A nanobody against a winged helix-turn-helix DNA-binding protein

The target was a winged helix-turn-helix DNA-binding protein, or one domain of it: MSTSTAEVTQEDRLSQSEYRERLRELPPSAKLVAKVLESDAPLSQGQLADESLLPDRTVRYALNRLEDAGLVGSRYSFKDARKQVYYLNRNA

The starting binder was this nanobody, numbered sequentially along its chain: QVQLQESGGGLVQAGGSLRLSCAASGSSISDMEVDWDRQAPGKQRELVATISISGRARYADSVKGRFTISRDNAKNTVYLQMNSLKPEDTAVYYCNAISGEWNSWVEEYWGQGTQVTVSS

Computed backbone of the complex, before any changes:
């Protein structure tokens, strides 16, 4: 039902059940990155690699899979406007 | 299993163009992320460009506006169009494919590399 929300404008915010359903279909690397984001978002790719213990390339792959599934979003960092940080695209 | 073969490298004068190809065999790369990396002598390997499964491209700052990565899943091939080449682009260029199944960890596949030499 949540086809739109005021805080996410045109982007869909996922219910917890939709989020879990989509995540179930993704590789273990994407699941791990998502779990790290659940605990510590927002995080950069480098921070995700540090916290997940995955290679940088694997984290990038996982983030792309998560973005394609609508599970994560990104924005520029307050601390460094040239860096992107990632967050989960779900309702609390 | 996927095997990757780069081609299209060579010697070119500064300001020129080359188009690299990464042809895959053995399996489809349509569900794989593909990167182009490069390594100059005595330097660390660096990411040049990446293209996601859905076709989103990203580039290193040093090549933005000059290089274009693209994929043709029907030909099982990824390309790197390199324009306005500079001597600093001289390197061996490698393609890398990354895949993962819902029930397995990621797998990486690398090509053997193709030499690009840009003379001033």
């Amino acid at each position: 039902m949540s086809t739109s929300t005021a805080e996410v404008t045109q982007e869909d915010r996922l219910s917890q059940s939709e989020y879990r359903e989509r995540l179930r279909e993704l590789p273990p690397s994407a699941k791990l990155v998502a779990k790290v984001l659940e605990s510590d978002a927002p995080l950069s790719q480098g921070q995700l690699a540090d916290e997940s213990l995955l290679p940088d390339r694997t984290v990038r792959y996982a983030l792309n899979r998560l973005e394609d599934a609508g599970l994560v979003g990104s924005r520029y960092s307050f601390k460094d406007a040239r860096k992107q940080v990632y967050y989960l695209n779900r309702n609390a | 299993q996927v095997q990757l073969q780069e081609s299209g490298g060579g010697l070119v004068q500064a300001g020129g163009s080359l188009r690299l190809s990464c042809a895959a065999s053995g399996s489809s790369i349509s569900d794989m992320e593909v990167d182009w990396d490069r390594q100059a002598p005595g330097k660390q390997r660096e990411l040049v460009a990446t293209i996601s499964i859905s076709g989103r491209a990203r580039y290193a700052d040093s090549v933005k506006g000059r290089f274009t990565i693209s994929r043709d899943n029907a030909k099982n091939t990824v390309y790197l169009q390199m324009n306005s080449l500079k001597p600093e682009d001289t390197a061996v260029y490698y393609c890398n494919a990354i895949s993962g199944e819902w029930n397995s960890w990621v797998e990486e596949y690398w090509g053997q590399g193709t030499q690009v030499t840009v003379s001033s």

All structures and binding effects described here were predicted, not measured.

The first variant changed the binder's aspartate 35 to asparagine, arginine 58 to glycine, isoleucine 98 to arginine and serine 99 to asparagine. Asp35 had formed salt bridges with the target's Arg57 and Arg60, Arg58 had bonded to its Asn64 and Glu67, and Ile98 had rested against its Arg57 and Tyr61. The complex was predicted to form far less readily, and no reliable pose emerged. Removing an acid and adding a base beside the target's arginines probably invited repulsion.

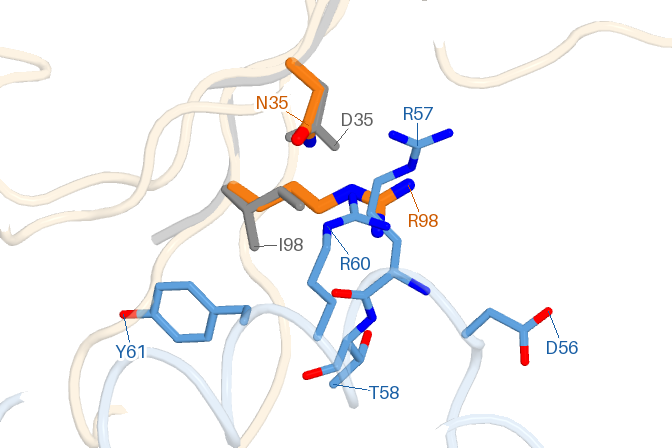
Isoleucine 98 to arginine and aspartate 35 to asparagine, overlaid on the parent's pose near target Arg57, Arg60 and Tyr61, with old side chains gray, new ones orange and the target blue. Only one of the repeated predictions is pictured each time, with dashes for its possible hydrogen bonds; the description keeps to bonds found in a majority of the models.

The next swaps were aspartate 31 to asparagine, aspartate 35 to serine, arginine 58 to serine and glycine 100 to arginine. Besides the bridging residues 35 and 58, these involved Asp31, which grazed the target's Tyr61, and Gly100, whose backbone hydrogen-bonded to it. This variant was dropped, with far weaker predicted binding. It had no dependable pose, perhaps because both charged anchors were again missing.

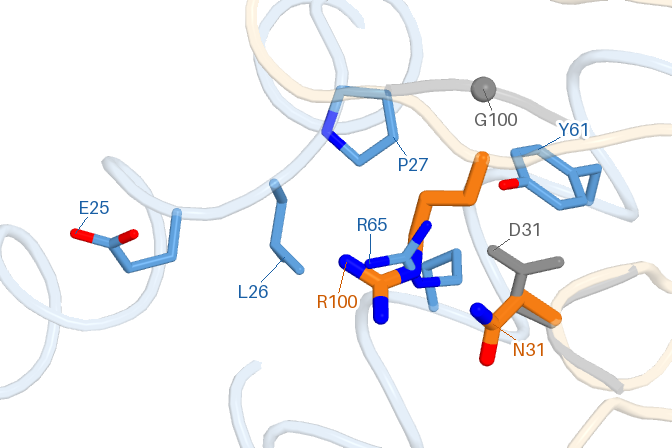
Glycine 100 to arginine and aspartate 31 to asparagine, overlaid on the parent's pose near target Pro27, Tyr61 and Arg65.

Isoleucine 98 to valine, alone, trimmed the side chain lying against the target's Arg57 and Tyr61. Predicted binding worsened, and the binder's placement became uncertain. Valine was probably too short to fill that space.

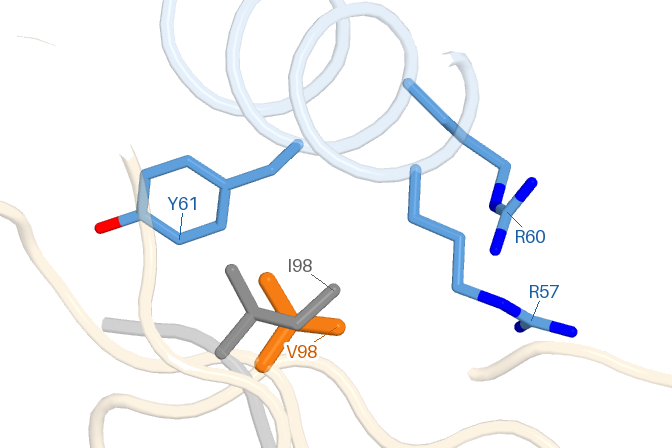
Isoleucine 98 to valine, beside target Arg57, Arg60 and Tyr61.

Asparagine 103 to aspartate altered a CDR3 residue that only brushed the target's Pro28. The prediction pointed to a possible affinity gain, and the variant became the parent sequence for further swaps. Asp103 remained peripheral, but the binder's Gly100 gained a backbone hydrogen bond to target Arg65. Negative charge may have suited this arginine-rich face, though direct contacts did not explain the gain.

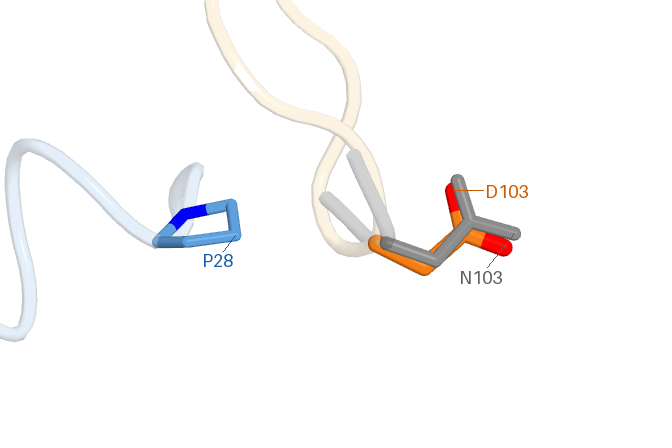
Asparagine 103 to aspartate, beside target Pro28.

Serine 52 to histidine came with tryptophan 105 to phenylalanine. The serine had sat against the target's Asn64, and the tryptophan against its Pro28, Ser29 and Leu54. The modelled complex formed far less readily and had no settled geometry. Histidine may have crowded a tight site, though the smaller ring at 105 could also have contributed.

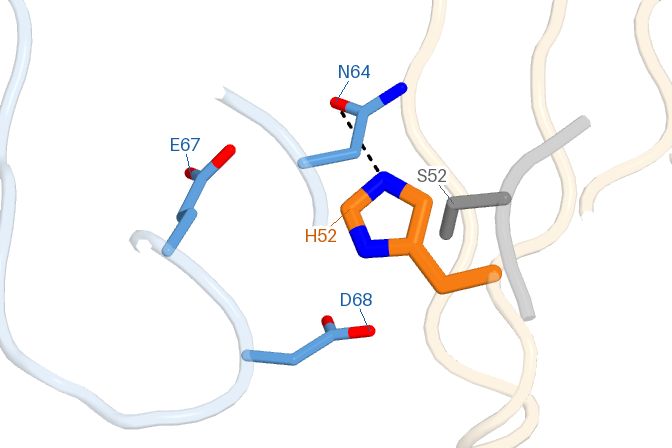
Serine 52 to histidine, beside target Asn64, Glu67 and Asp68.

Another variant combined serine 52 to threonine, arginine 56 to histidine, glycine 100 to tryptophan and glutamate 101 to tryptophan. Arg56 had bonded to the target's Asn64, Glu67 and Asp68, Gly100 had bonded to its Tyr61 and Arg65, and Glu101 had skimmed its Pro27 and Pro28. Expected to bind far worse, the variant was discarded. No credible pose remained, plausibly because histidine gave up the salt bridges and tryptophan overfilled the space at glycine.

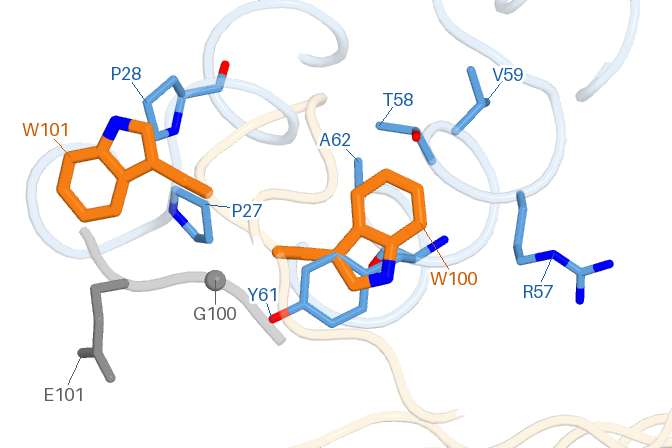
Glycine 100 and glutamate 101 to tryptophan, overlaid on the parent's pose near target Pro27, Pro28 and Tyr61.

Glutamate 33 to glutamine, serine 52 to threonine and serine 104 to leucine followed. Glu33 had bridged to the target's Arg60 and touched its Tyr61 and Asn64, Ser52 had met its Asn64, and Ser104 had scarcely reached its Pro27 and Pro28. Computed binding improved, and all three were kept. Gln33 lost the bridge but held its other contacts, Thr52 added a hydrogen bond to target Asp68, and Leu104 settled against target Pro28, Leu32 and Leu54. The binder's Asp35 let go of target Arg60, while its Glu108 paired with target Arg57. Covering a hydrophobic patch probably helped offset the lost bridges.

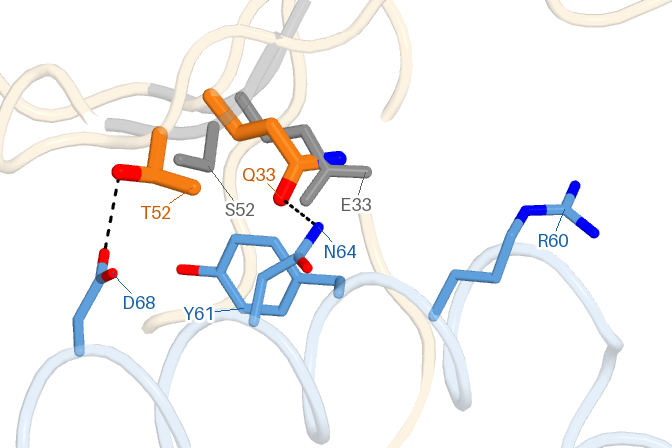
Glutamate 33 to glutamine and serine 52 to threonine, beside target Arg60, Tyr61, Asn64 and Asp68.

Threonine 52 to asparagine was tested with asparagine 96 to glutamine and tryptophan 105 to serine. Thr52 had engaged the target's Asn64 and Asp68, while the other two lay at the fringe, near its Arg57 and Thr58 respectively. The prediction signalled a large affinity loss and gave no trustworthy pose. Position 52 may have needed a small hydroxyl side chain, but the swaps were not separated.

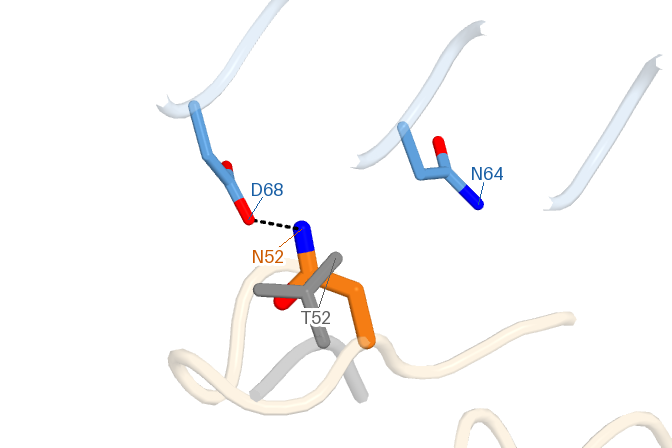
Threonine 52 to asparagine, beside target Asn64 and Asp68.

Next came aspartate 35 to tyrosine, arginine 58 to histidine, isoleucine 98 to glutamine and glycine 100 to aspartate. The first two had bridged to the target's Arg57 and Glu67 respectively, and the others had contacted its Tyr61. The complex was expected to form far less readily, with no clear pose. Losing complementary charges and central hydrophobic packing together was the likely cause.

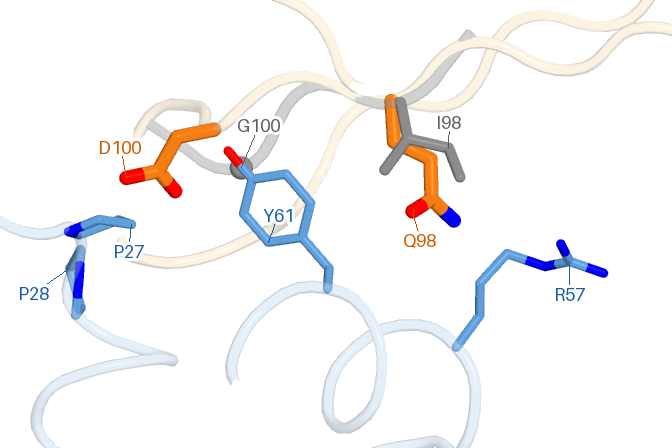
Glycine 100 to aspartate and isoleucine 98 to glutamine, overlaid on the parent's pose near target Arg57 and Tyr61.

Serine 54 to tyrosine, arginine 56 to lysine and asparagine 96 to tyrosine replaced both a hydrogen-bond partner and a salt-bridge partner of the target's Asp68, plus a residue grazing its Arg57. This variant was set aside as a weaker predicted binder. Tyr54 merely leaned on target Asp68, and Lys56 hardly reached it, although the binder's Arg58 picked up a bridge there. Tyr96 lay against target Arg57, which lost contact with the binder's Trp110. Ring packing was apparently a poor substitute for polar bonds to a carboxylate.

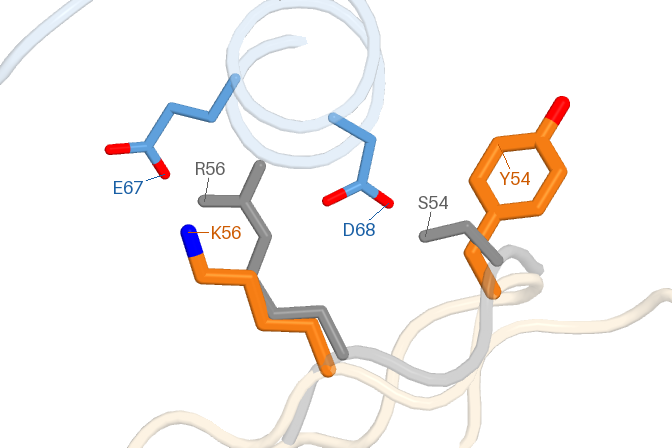
Arginine 56 to lysine and serine 54 to tyrosine, beside target Glu67 and Asp68.

Leucine 104 to alanine shortened the residue covering the target's Pro28, Leu32 and Leu54. Modelled binding worsened. Alanine only skimmed the patch, and this isolated swap supported the value of leucine's hydrophobic bulk.

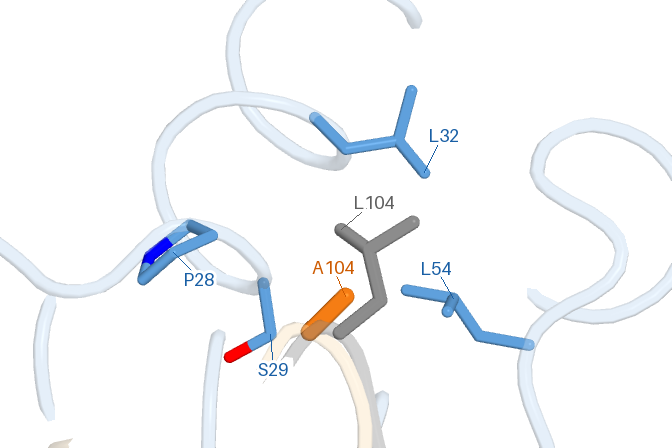
Leucine 104 to alanine, beside target Pro28, Ser29, Leu32 and Leu54.

Tryptophan 102 to tyrosine changed a residue in glancing contact with the target's Pro28. A possible affinity gain was predicted, and the swap entered the parent sequence. Tyr102 was equally peripheral, while the binder's distant Arg58 gained a hydrogen bond to target Tyr86. The contacts offered no clear explanation.

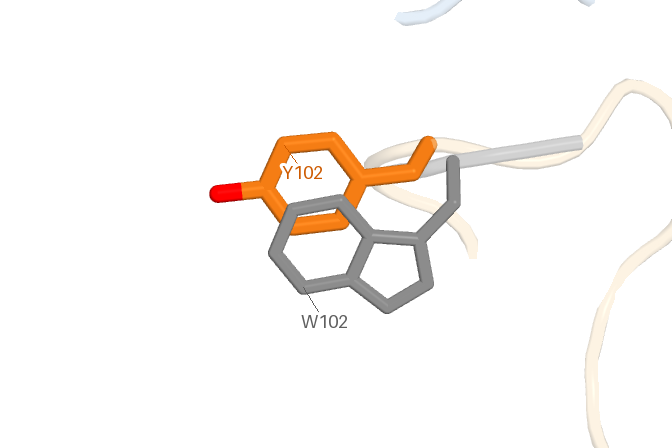
Tryptophan 102 to tyrosine, with no target residue close enough to show.

Glutamine 33 to asparagine, isoleucine 53 to aspartate and arginine 58 to leucine were made together. Gln33 had touched the target's Tyr61 and Asn64, Ile53 its Arg65, and Arg58 its Glu67, Gln84 and Tyr86. The complex was computed to form far less readily and lacked a convincing pose. Leucine could supply none of arginine's polar bonds, which probably contributed.

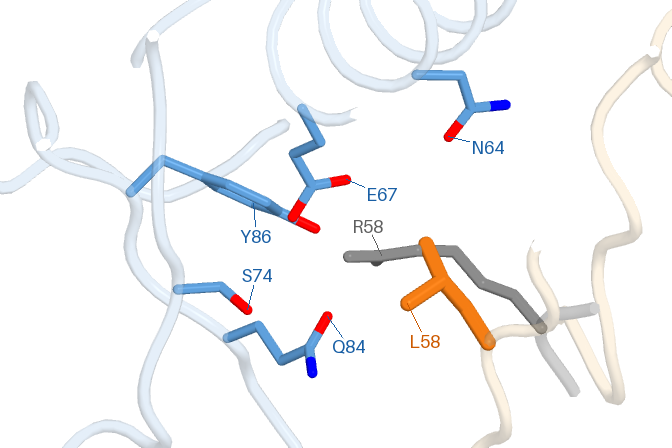
Arginine 58 to leucine, beside target Glu67, Gln84 and Tyr86.

Tyrosine 102 to methionine and leucine 104 to tryptophan altered the CDR3 residues at the edge and center of the target's Pro28 patch. The variant was rejected for weaker predicted binding. Met102 made no lasting contact, and Trp104 kept target Pro28 and Leu32 but missed Leu54. The flat ring may have fitted less well than leucine, though losing Tyr102 could also have mattered.

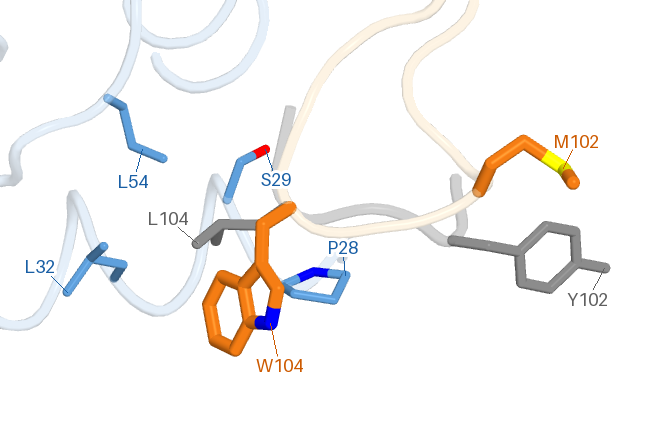
Leucine 104 to tryptophan and tyrosine 102 to methionine, with target Pro28, Leu32 and Leu54.

Arginine 58 to lysine and isoleucine 98 to leucine changed the partner of the target's Glu67, Gln84 and Tyr86 and the residue against its Arg57 and Tyr61. Predicted binding improved, and both were carried forward. Lys58 kept the salt bridge and exchanged its hydrogen bonds for one to target Asn64, while Leu98 preserved the packing. Retaining charge at one site and hydrophobic volume at the other probably allowed a finer fit.

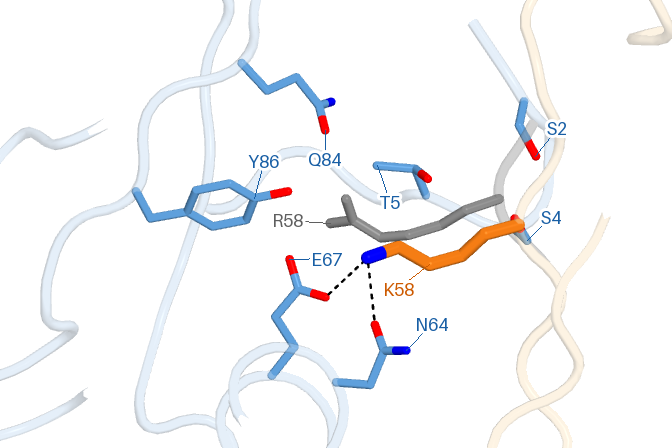
Arginine 58 to lysine, beside target Asn64, Glu67, Gln84 and Tyr86.

A further variant carried alanine 57 to glycine, leucine 98 to methionine, tyrosine 102 to arginine and valine 106 to isoleucine. Ala57 and Tyr102 had made little or no contact, Leu98 had met the target's Arg57 and Tyr61, and Val106 its Thr58 and Tyr61. The prediction indicated a possible affinity loss. Met98 no longer touched target Arg57, and Ile106 lost the backbone hydrogen bond to target Thr58, suggesting that shape mattered here as well as hydrophobicity.

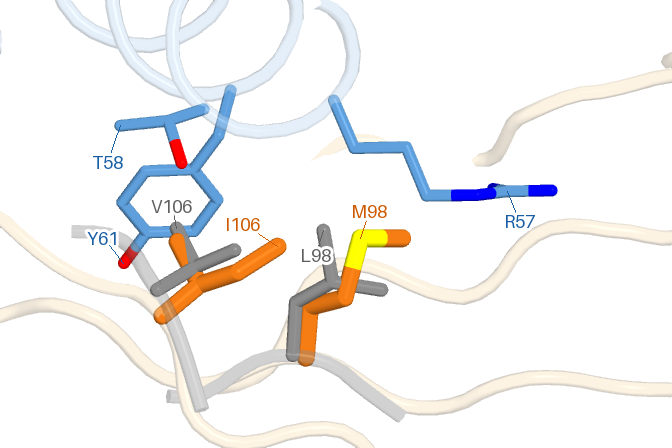
Valine 106 to isoleucine and leucine 98 to methionine, beside target Arg57, Thr58 and Tyr61.

Aspartate 31 to leucine, methionine 32 to phenylalanine, serine 99 to aspartate and tryptophan 105 to leucine followed. Only the tryptophan had reached the target, grazing Thr58. The complex was predicted to form more readily, and all four joined the parent sequence. Leu105 nestled against target Pro55, and the binder's Leu104 gained target Ser29. Closer hydrophobic packing was a plausible cause, although the other swaps, still out of contact, might have shaped the loops.

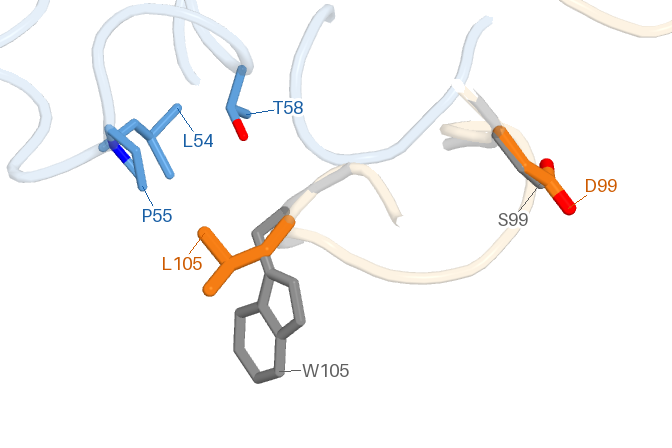
Tryptophan 105 to leucine and serine 99 to aspartate, with target Leu54, Pro55 and Thr58.

Threonine 50 to serine and asparagine 96 to glutamate changed residues lightly touching the target's Asn64 and Arg57 respectively. With poorer expected binding, this variant was dropped. Ser50 lost contact, and Glu96 bridged to target Arg57, but the binder's Asp35 lost its own bridge and its Ile53 left target Tyr61 and Arg65. The new acid seemed to compete for an arginine already paired.

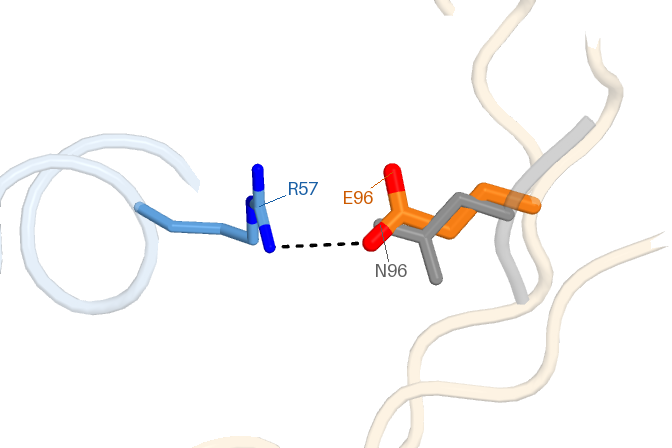
Asparagine 96 to glutamate, beside target Arg57.

Glutamine 33 to tyrosine and leucine 105 to methionine replaced the partner of the target's Tyr61 and Asn64 and the residue on its Pro55. Computed binding worsened. Met105 kept its contact, and Tyr33 spread across target Tyr61, Asn64, Arg65 and Asp68. However, the binder's Ile53 lost its packing and its Ser54 lost the hydrogen bond to target Asp68, so the ring probably displaced useful neighbors.

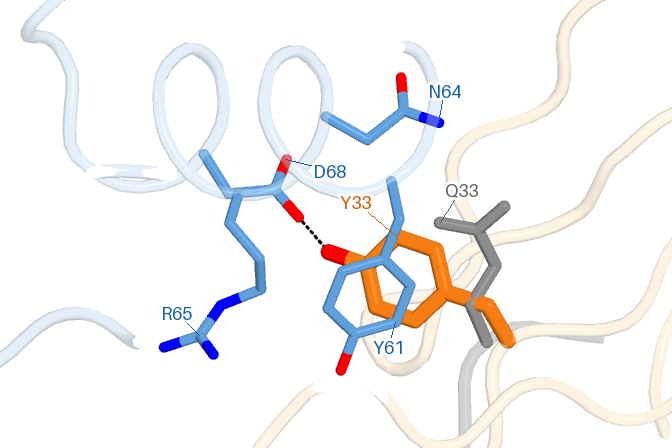
Glutamine 33 to tyrosine, beside target Tyr61, Asn64, Arg65 and Asp68.

The best design carried Leu31, Phe32, Gln33, Thr52, Lys58, Leu98, Asp99, Tyr102, Asp103, Leu104 and Leu105. It had a confidently modelled interface and was predicted to bind far better than the starting nanobody.

Its sequence was: QVQLQESGGGLVQAGGSLRLSCAASGSSISLFQVDWDRQAPGKQRELVATITISGRAKYADSVKGRFTISRDNAKNTVYLQMNSLKPEDTAVYYCNALDGEYDLLVEEYWGQGTQVTVSS

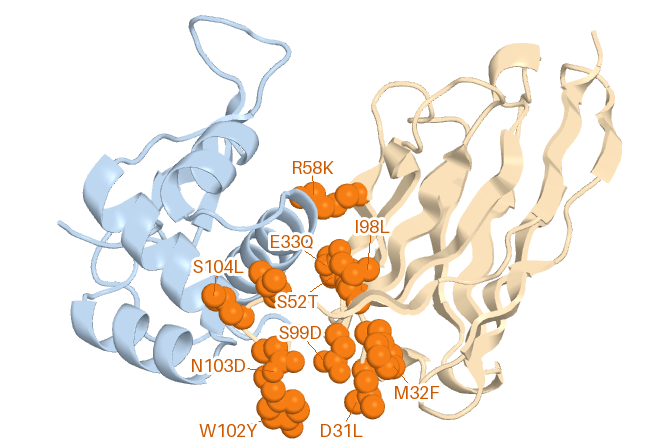
The final complex, with the target pale blue, the binder pale orange and side chains differing from the start shown as orange spheres.

The predictions favored a binder that matched the charges along the target's helical face. The target's Arg57 was served by binder Asp35, Asp37 and Glu108, and its Arg65 by binder Glu101. Its Glu67 and Asp68 called for positive side chains at binder positions 56 and 58, best arginine and lysine respectively, with small hydroxyl residues at 52 and 54. Binder Gln33 supplied a hydrogen bond to target Asn64.

Around the target's Tyr61, the predictions favored closely fitted aliphatic residues, namely binder Ile53, Leu98 and Val106, with glycine at 100. Leucines at binder positions 104 and 105 suited the target's patch of Pro28, Leu54 and Pro55. The models argued against shrinking residues 98 or 104 and, on the evidence of combined swaps, against removing the charges at 35, 56 or 58, placing rings at 33, 52, 54 or 100, or adding a contact that displaced an existing one.